User: A phenylalanine sits on a helix at the binding site of my target, a response regulator from an unclassified Roseateles. I have a 93-residue minibinder designed against it.

Target: MRKQLLLIESRTDIRSFLRARLEAEDVDILECADAATGEILARSCRPDAVVLDRFMPGPIDGMELCRRIKADPSLWRTRILMLGADQFEDIVIDLAEGADEYLPQSCAPEHVQQQLSAWLEDVPETILDISL

Starting binder: SPRRNRRVILRILRYFKRRGLFSIVRDFAEDYAKNNPDVLEAVNDLSEDESKRLVKAFKKRMGKNRKLDIKDEDLRDFLQVFLRALKAYYEKR

Co-folded model of the target and the binder:
């Protein structure tokens, strides 16, 4: 069963680079350039992982979208990698809102690829149990 | 549950920020990581004993001011967010 990745990144060059590197993986990739489209795709496709730019332009930024995704019970499986600024307080806020990992926007794209590869190989046994 | 846990952590974060104590929590987390060098690597999988030590150390730092009506498990989860943030913050450096 192929894993699904949603890439929500407004910077075209970064988005294209990440897509190209991730297409060599055994994964289905969805991408968009804005948070509103990203929210629709997340709810309709229920991806295994989301790469999310914290500082997207428009009325919904990445932190707000992260909060919405993590508040949605149908998206319990979805892991979020935030790409964000270098400010410690922003990292604390994003992780408190439920981001699963955080990498600075200045990091090399292969760090993003490495994190996603680790997640896409990981199949947590407890995720499928909803009998709580 | 994971959703209840996030709400609780955000409430605790708001409590410390409103009182101007964010930097004190950050300073504690930095000191703790310095004195316990493996904690950042293990931060997502802290054992029960490691968690109890973390909470106990934080309460000692805060002193007699134990008016924090916060369950130890919630405080542990809150402090874990700061340790995770430190890991992310320093890995880029």

What does the binder mutation F82L do? Phe82 touches that phenylalanine, target Phe88, along with Val92.

Model: All structures and binding changes here are computed predictions, not laboratory measurements. F82L is predicted to impair binding severely. Leucine keeps target Phe88 but loses Val92, and binder contacts shift elsewhere. It is probably too small to span both residues, so the starting design remains the current lead.

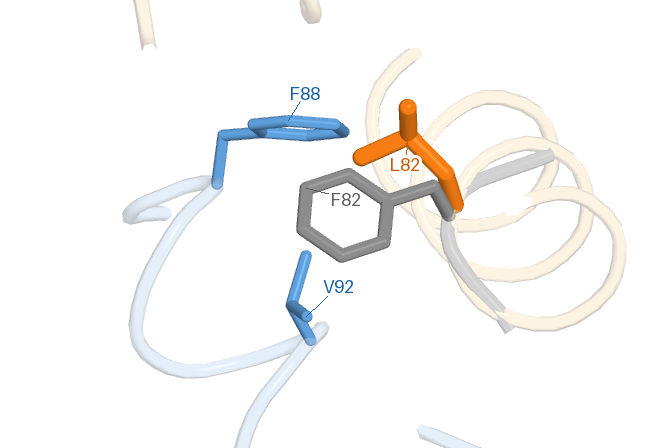
F82L beside target Phe88 and Val92, with the old side chain gray, the new one orange and target residues blue. Only one of the repeated predictions is pictured each time, with dashes for its possible hydrogen bonds; the text counts only contacts that most of the models share.

User: What about L13I/R84K? Leu13 touches target Val92, while Arg84 meets Leu95 and hydrogen-bonds to the backbone of Ala99 and Asp100.

Model: The pair underperforms in silico. Those contacts survive except the bond to Ala99, and binder Ile9 loses target Ala96. Lysine's more limited hydrogen bonding may contribute, but either mutation could be responsible.

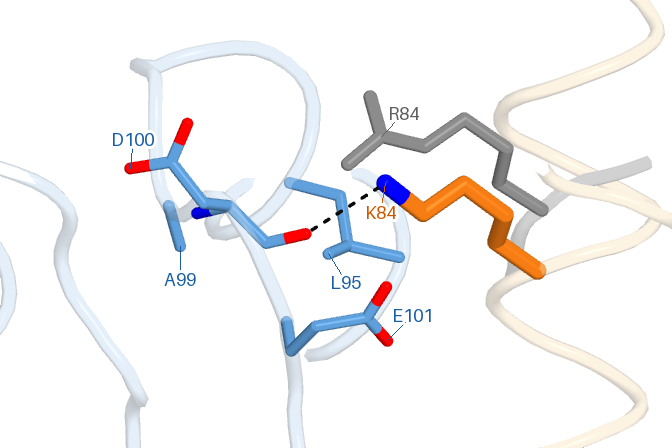
R84K with target Leu95, Ala99 and Asp100.

User: And L10V/K92F? Leu10 rests on target Ala96 and Glu97; Lys92 touches Pro104 and forms a salt bridge with Asp86.

Model: This mutant is predicted to improve binding and becomes the current lead. Val10 keeps both contacts, while Phe92 gives up Asp86 and lies against target Leu103, Pro104 and His111. A ring plausibly suits that largely nonpolar patch, though neither mutation is tested alone.

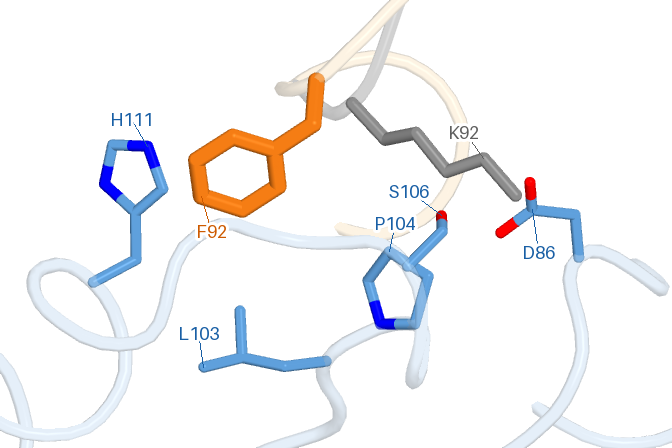
K92F among target Asp86, Leu103, Pro104 and His111.

User: Binder Arg3 touches target Ala71. How does R3K fare?

Model: It is predicted to be neutral and is not kept. Lys3 has no stable partner, suggesting that the Ala71 contact adds little.

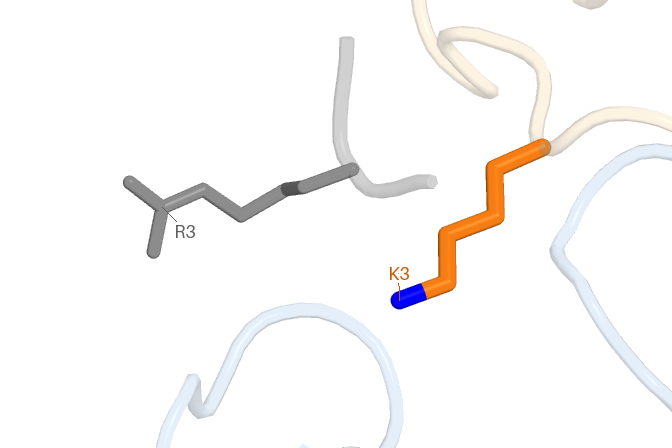
R3K, with the old binder overlaid on the new pose and no target residue near enough to draw.

User: Binder Ala85 sits against target Phe88, Ile91 and Val92. What happens with A85F?

Model: It is predicted to be strongly deleterious. The binder can no longer be placed reliably, probably because a ring cannot fit where the methyl group sits.

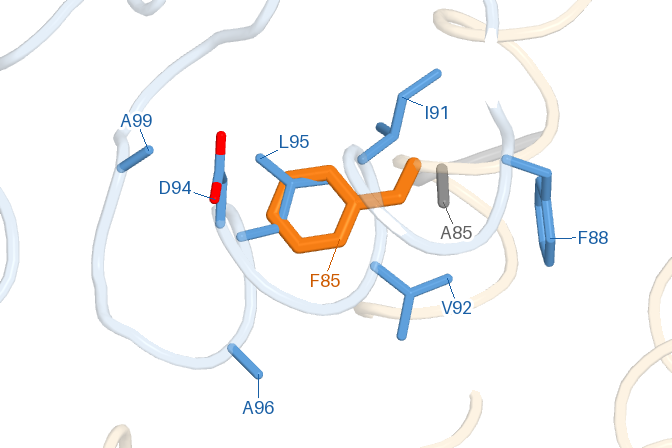
A85F overlaid on the earlier pose, near target Phe88, Ile91, Val92 and Leu95.

User: And A85Y, replacing the same alanine?

Model: Tyrosine underperforms badly in silico. Its binding arrangement is also uncertain, supporting the inference that this position lacks room for an aromatic ring.

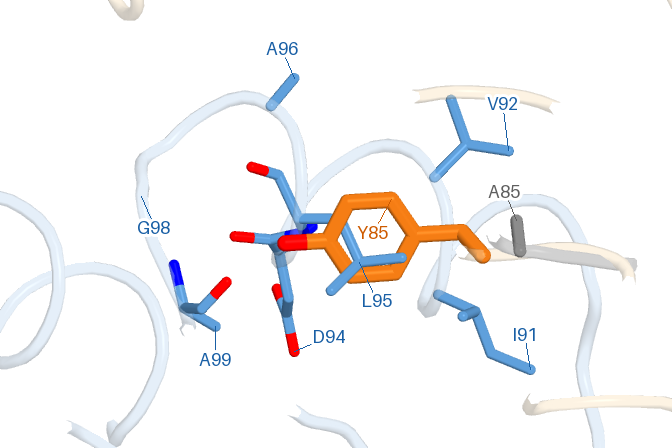
A85Y overlaid on the earlier pose, near target Ile91, Val92 and Leu95.

User: What of F22M? Phe22 contacts target Phe88, Glu89 and Val92.

Model: This is predicted to impair binding greatly. Methionine retains only Glu89, so the broad ring seems necessary to cover the two hydrophobic residues.

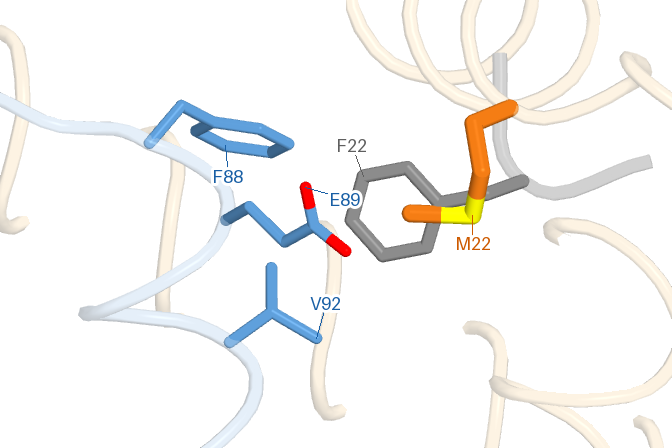
F22M beside target Phe88, Glu89 and Val92.

User: How about L13W/V81W? Leu13 touches target Val92 and Ile93, and Val81 touches Val92, Leu95 and Ala96.

Model: Together they are predicted to be highly deleterious. No dependable complex emerges. Two tryptophans probably overcrowd the target helix, although their effects cannot be separated.

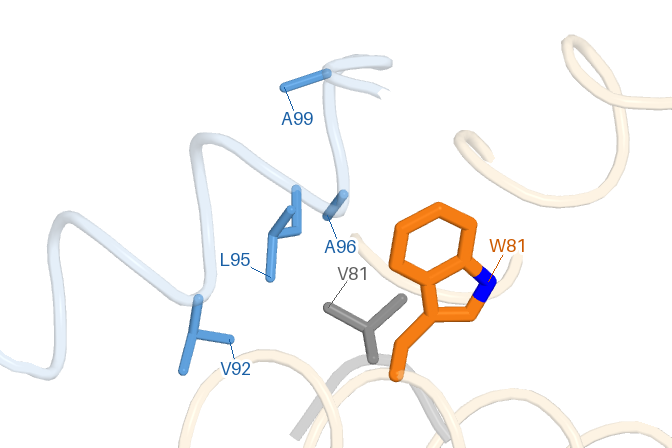
V81W with target Val92, Leu95 and Ala96.

User: Binder Ala88 only grazes target Ile91 and Tyr102. What does A88I do?

Model: It outperforms the current lead in silico and is carried forward. Ile88 now sits firmly against both residues, likely filling space that alanine leaves empty.

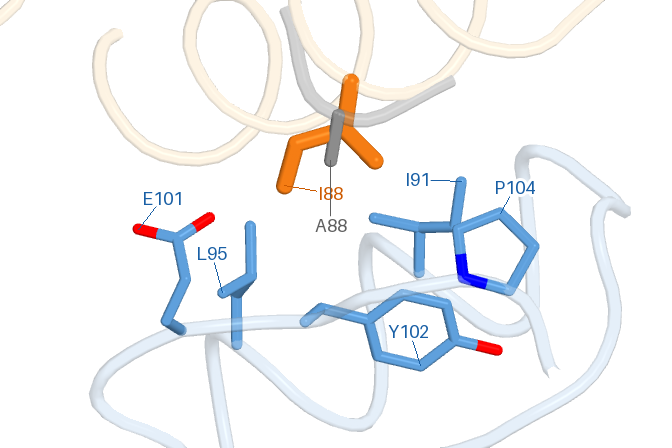
A88I among target Ile91, Leu95, Tyr102 and Pro104.

User: And R4Y? Arg4 has no consistent target contact.

Model: Predicted binding is essentially unchanged, so the current lead stands. Tyr4 hydrogen-bonds to the backbone of target Leu95, while binder Arg3 loses target Ala71. The changes may cancel, or both may be unimportant.

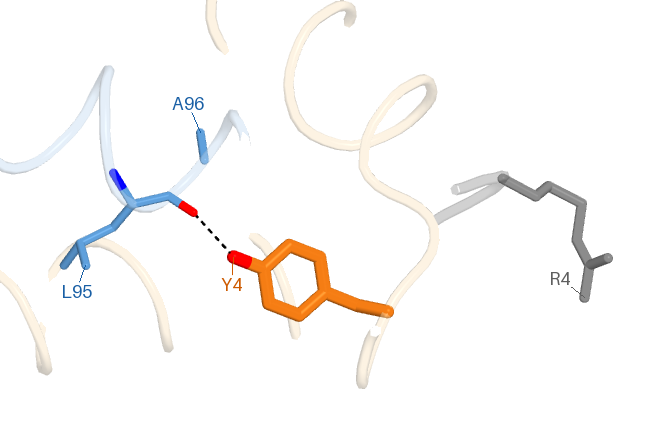
R4Y near target Leu95 and Ala96, with the old binder overlaid on the new pose.

User: Binder Arg26 leans on target Phe88. What about R26Q?

Model: The mutation is predicted to be neutral and is left out. Glutamine also reaches Phe88, a contact that apparently needs no positive charge.

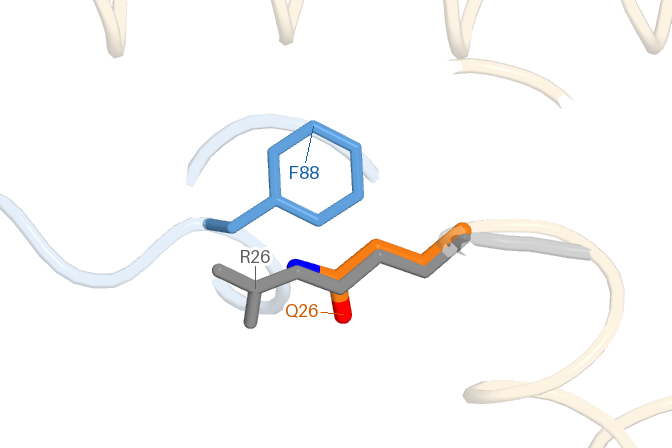
R26Q beside target Phe88.

User: What happens with E91K? Glu91 has no regular partner on the target.

Model: It is predicted to be beneficial and joins the current lead. Lys91 just brushes target Gln115, and binder Phe92 trades target His111 for Gln115. Charge reversal might suit this acidic target, but the contacts alone do not explain the gain.

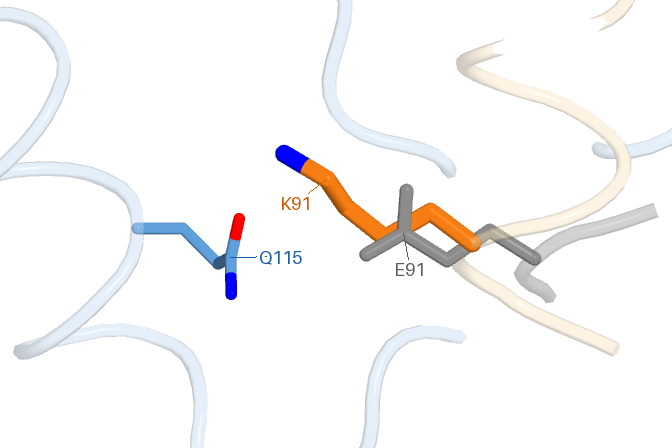
E91K near target Gln115.

User: And F22K/L86F? Phe22 covers target Phe88, Glu89 and Val92, and Leu86 also touches Phe88.

Model: This combination is predicted to impair binding. Lys22 makes only a salt bridge to Glu89, while Phe86 stays on Phe88. Lost hydrophobic packing at binder position 22 is a likely cause, as with F22M, though L86F's share is unknown.

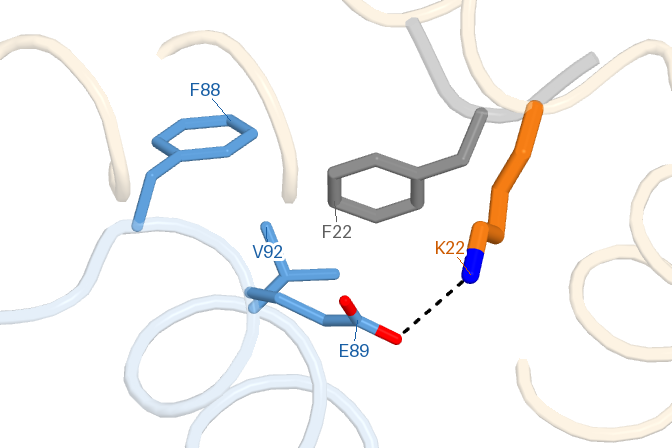
F22K with target Phe88, Glu89 and Val92.

User: Binder Lys17 forms a salt bridge with target Glu89. What does K17D do?

Model: It performs about as well as the current lead in silico and is not adopted. Asp17 loses touch with the target, but binder Arg26 pairs with Glu89 instead, perhaps compensating.

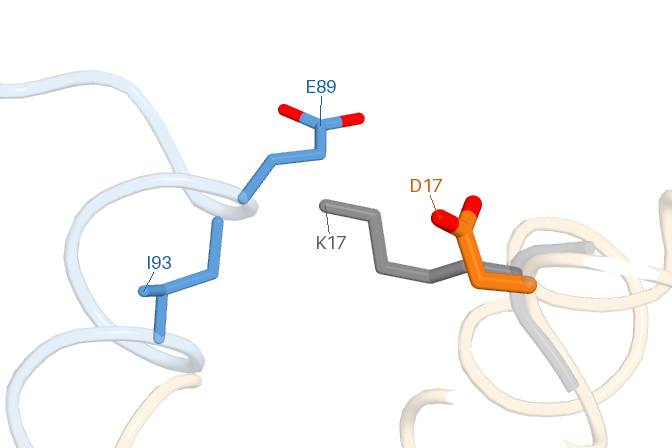
K17D near target Glu89 and Ile93.

User: How does I9W fare? Ile9 rests on target Ala96.

Model: It is predicted to impair binding sharply. Trp9 hardly contacts Ala96, and binder Arg3, Val10 and Leu13 lose target Ala71, Ala96 and Ile93, respectively. The bulky ring may push the binder's first helix away.

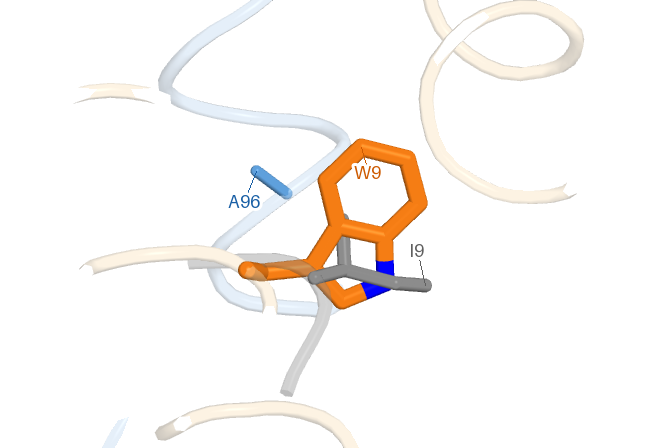
I9W beside target Ala96.

User: What about R6Q? Arg6 lies against target Lys70 and hydrogen-bonds to its backbone.

Model: The predicted effect is neutral, and arginine stays. Gln6 touches target Glu97 instead, so the Lys70 bond looks dispensable.

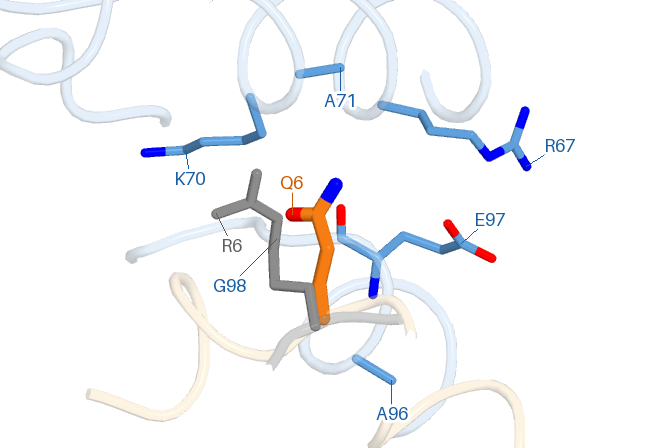
R6Q among target Arg67, Lys70 and Glu97.

User: And R26Q/F92Y? Arg26 touches target Phe88; Phe92 touches Leu103, Pro104, Cys107 and Gln115.

Model: This mutant roughly matches the current lead in silico and does not replace it. Those contacts persist, Tyr92 adds a hydrogen bond to Gln115, and binder Val81 gains target Leu95. The new bond may merely replace one to water.

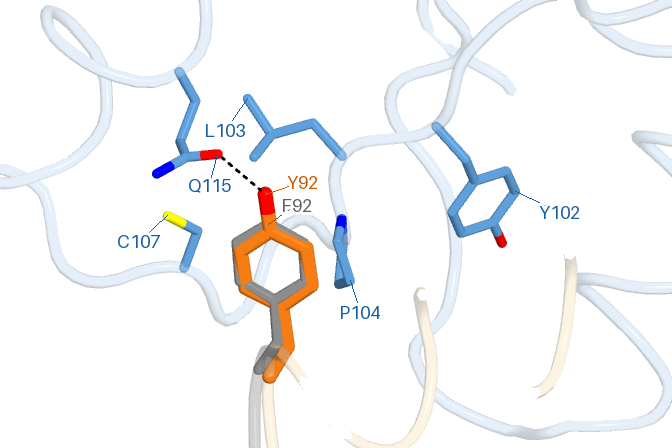
F92Y with target Leu103, Pro104, Cys107 and Gln115.

User: What does L13F/F22L do? Leu13 contacts target Val92 and Ile93, and Phe22 contacts Phe88, Glu89 and Val92.

Model: It is predicted to be deleterious. Phe13 keeps both partners and binder Val10 gains target Ile93, but Leu22 holds only Glu89. That echoes the other Phe22 replacements, although L13F may also play a part.

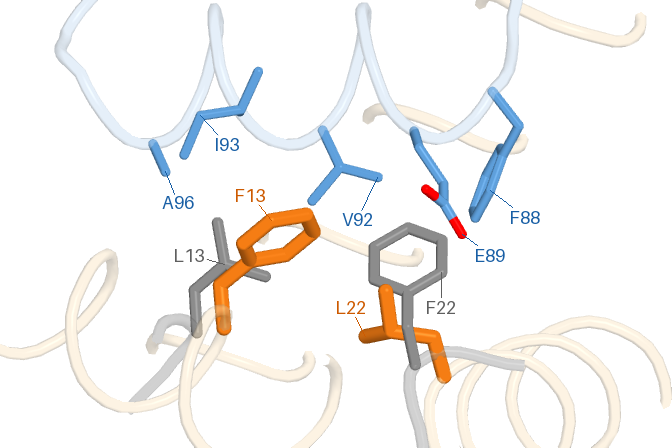
L13F/F22L beside target Phe88, Glu89, Val92 and Ile93.

User: Which design is best overall, and what does this target want?

Model: The best carries L10V/A88I/E91K/K92F. It far outperforms the starting binder in silico, with a confidently predicted interface.

Final binder: SPRRNRRVIVRILRYFKRRGLFSIVRDFAEDYAKNNPDVLEAVNDLSEDESKRLVKAFKKRMGKNRKLDIKDEDLRDFLQVFLRALKIYYKFR

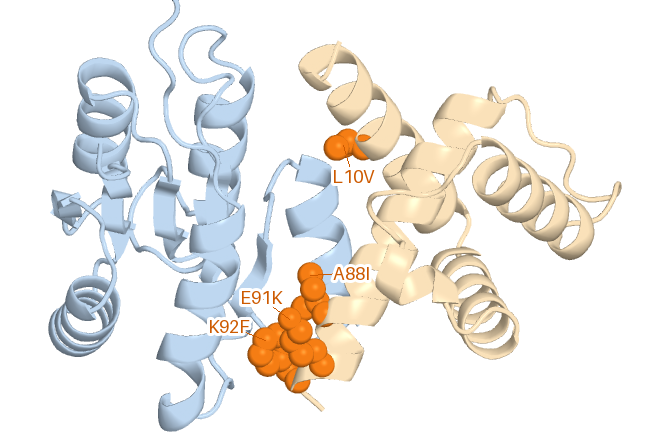
The final complex, with the target pale blue, the binder pale orange and the L10V/A88I/E91K/K92F side chains as orange spheres.

The predictions favor a close hydrophobic fit around target Phe88, Ile91, Val92 and Ala96. On the binder, that means phenylalanines at 22 and 82, a small alanine at 85, and moderately sized aliphatic side chains at 9, 10, 13 and 81. Binder Arg84 supplies a hydrogen bond to the backbone of target Asp100.

They also favor extending that surface with binder Ile88 against target Ile91 and Tyr102, and an aromatic ring at binder position 92 over target Leu103 and Pro104, though that ring's gain is seen only alongside L10V. Lysine is preferred to glutamate at binder position 91.

The polar binder positions 3, 4, 6, 17 and 26 tolerate the mutations tried without predicted benefit. The changes to avoid, by these predictions, are bulky rings at binder positions 9 and 85, paired tryptophans at 13 and 81, and giving up the ring of Phe22 or Phe82.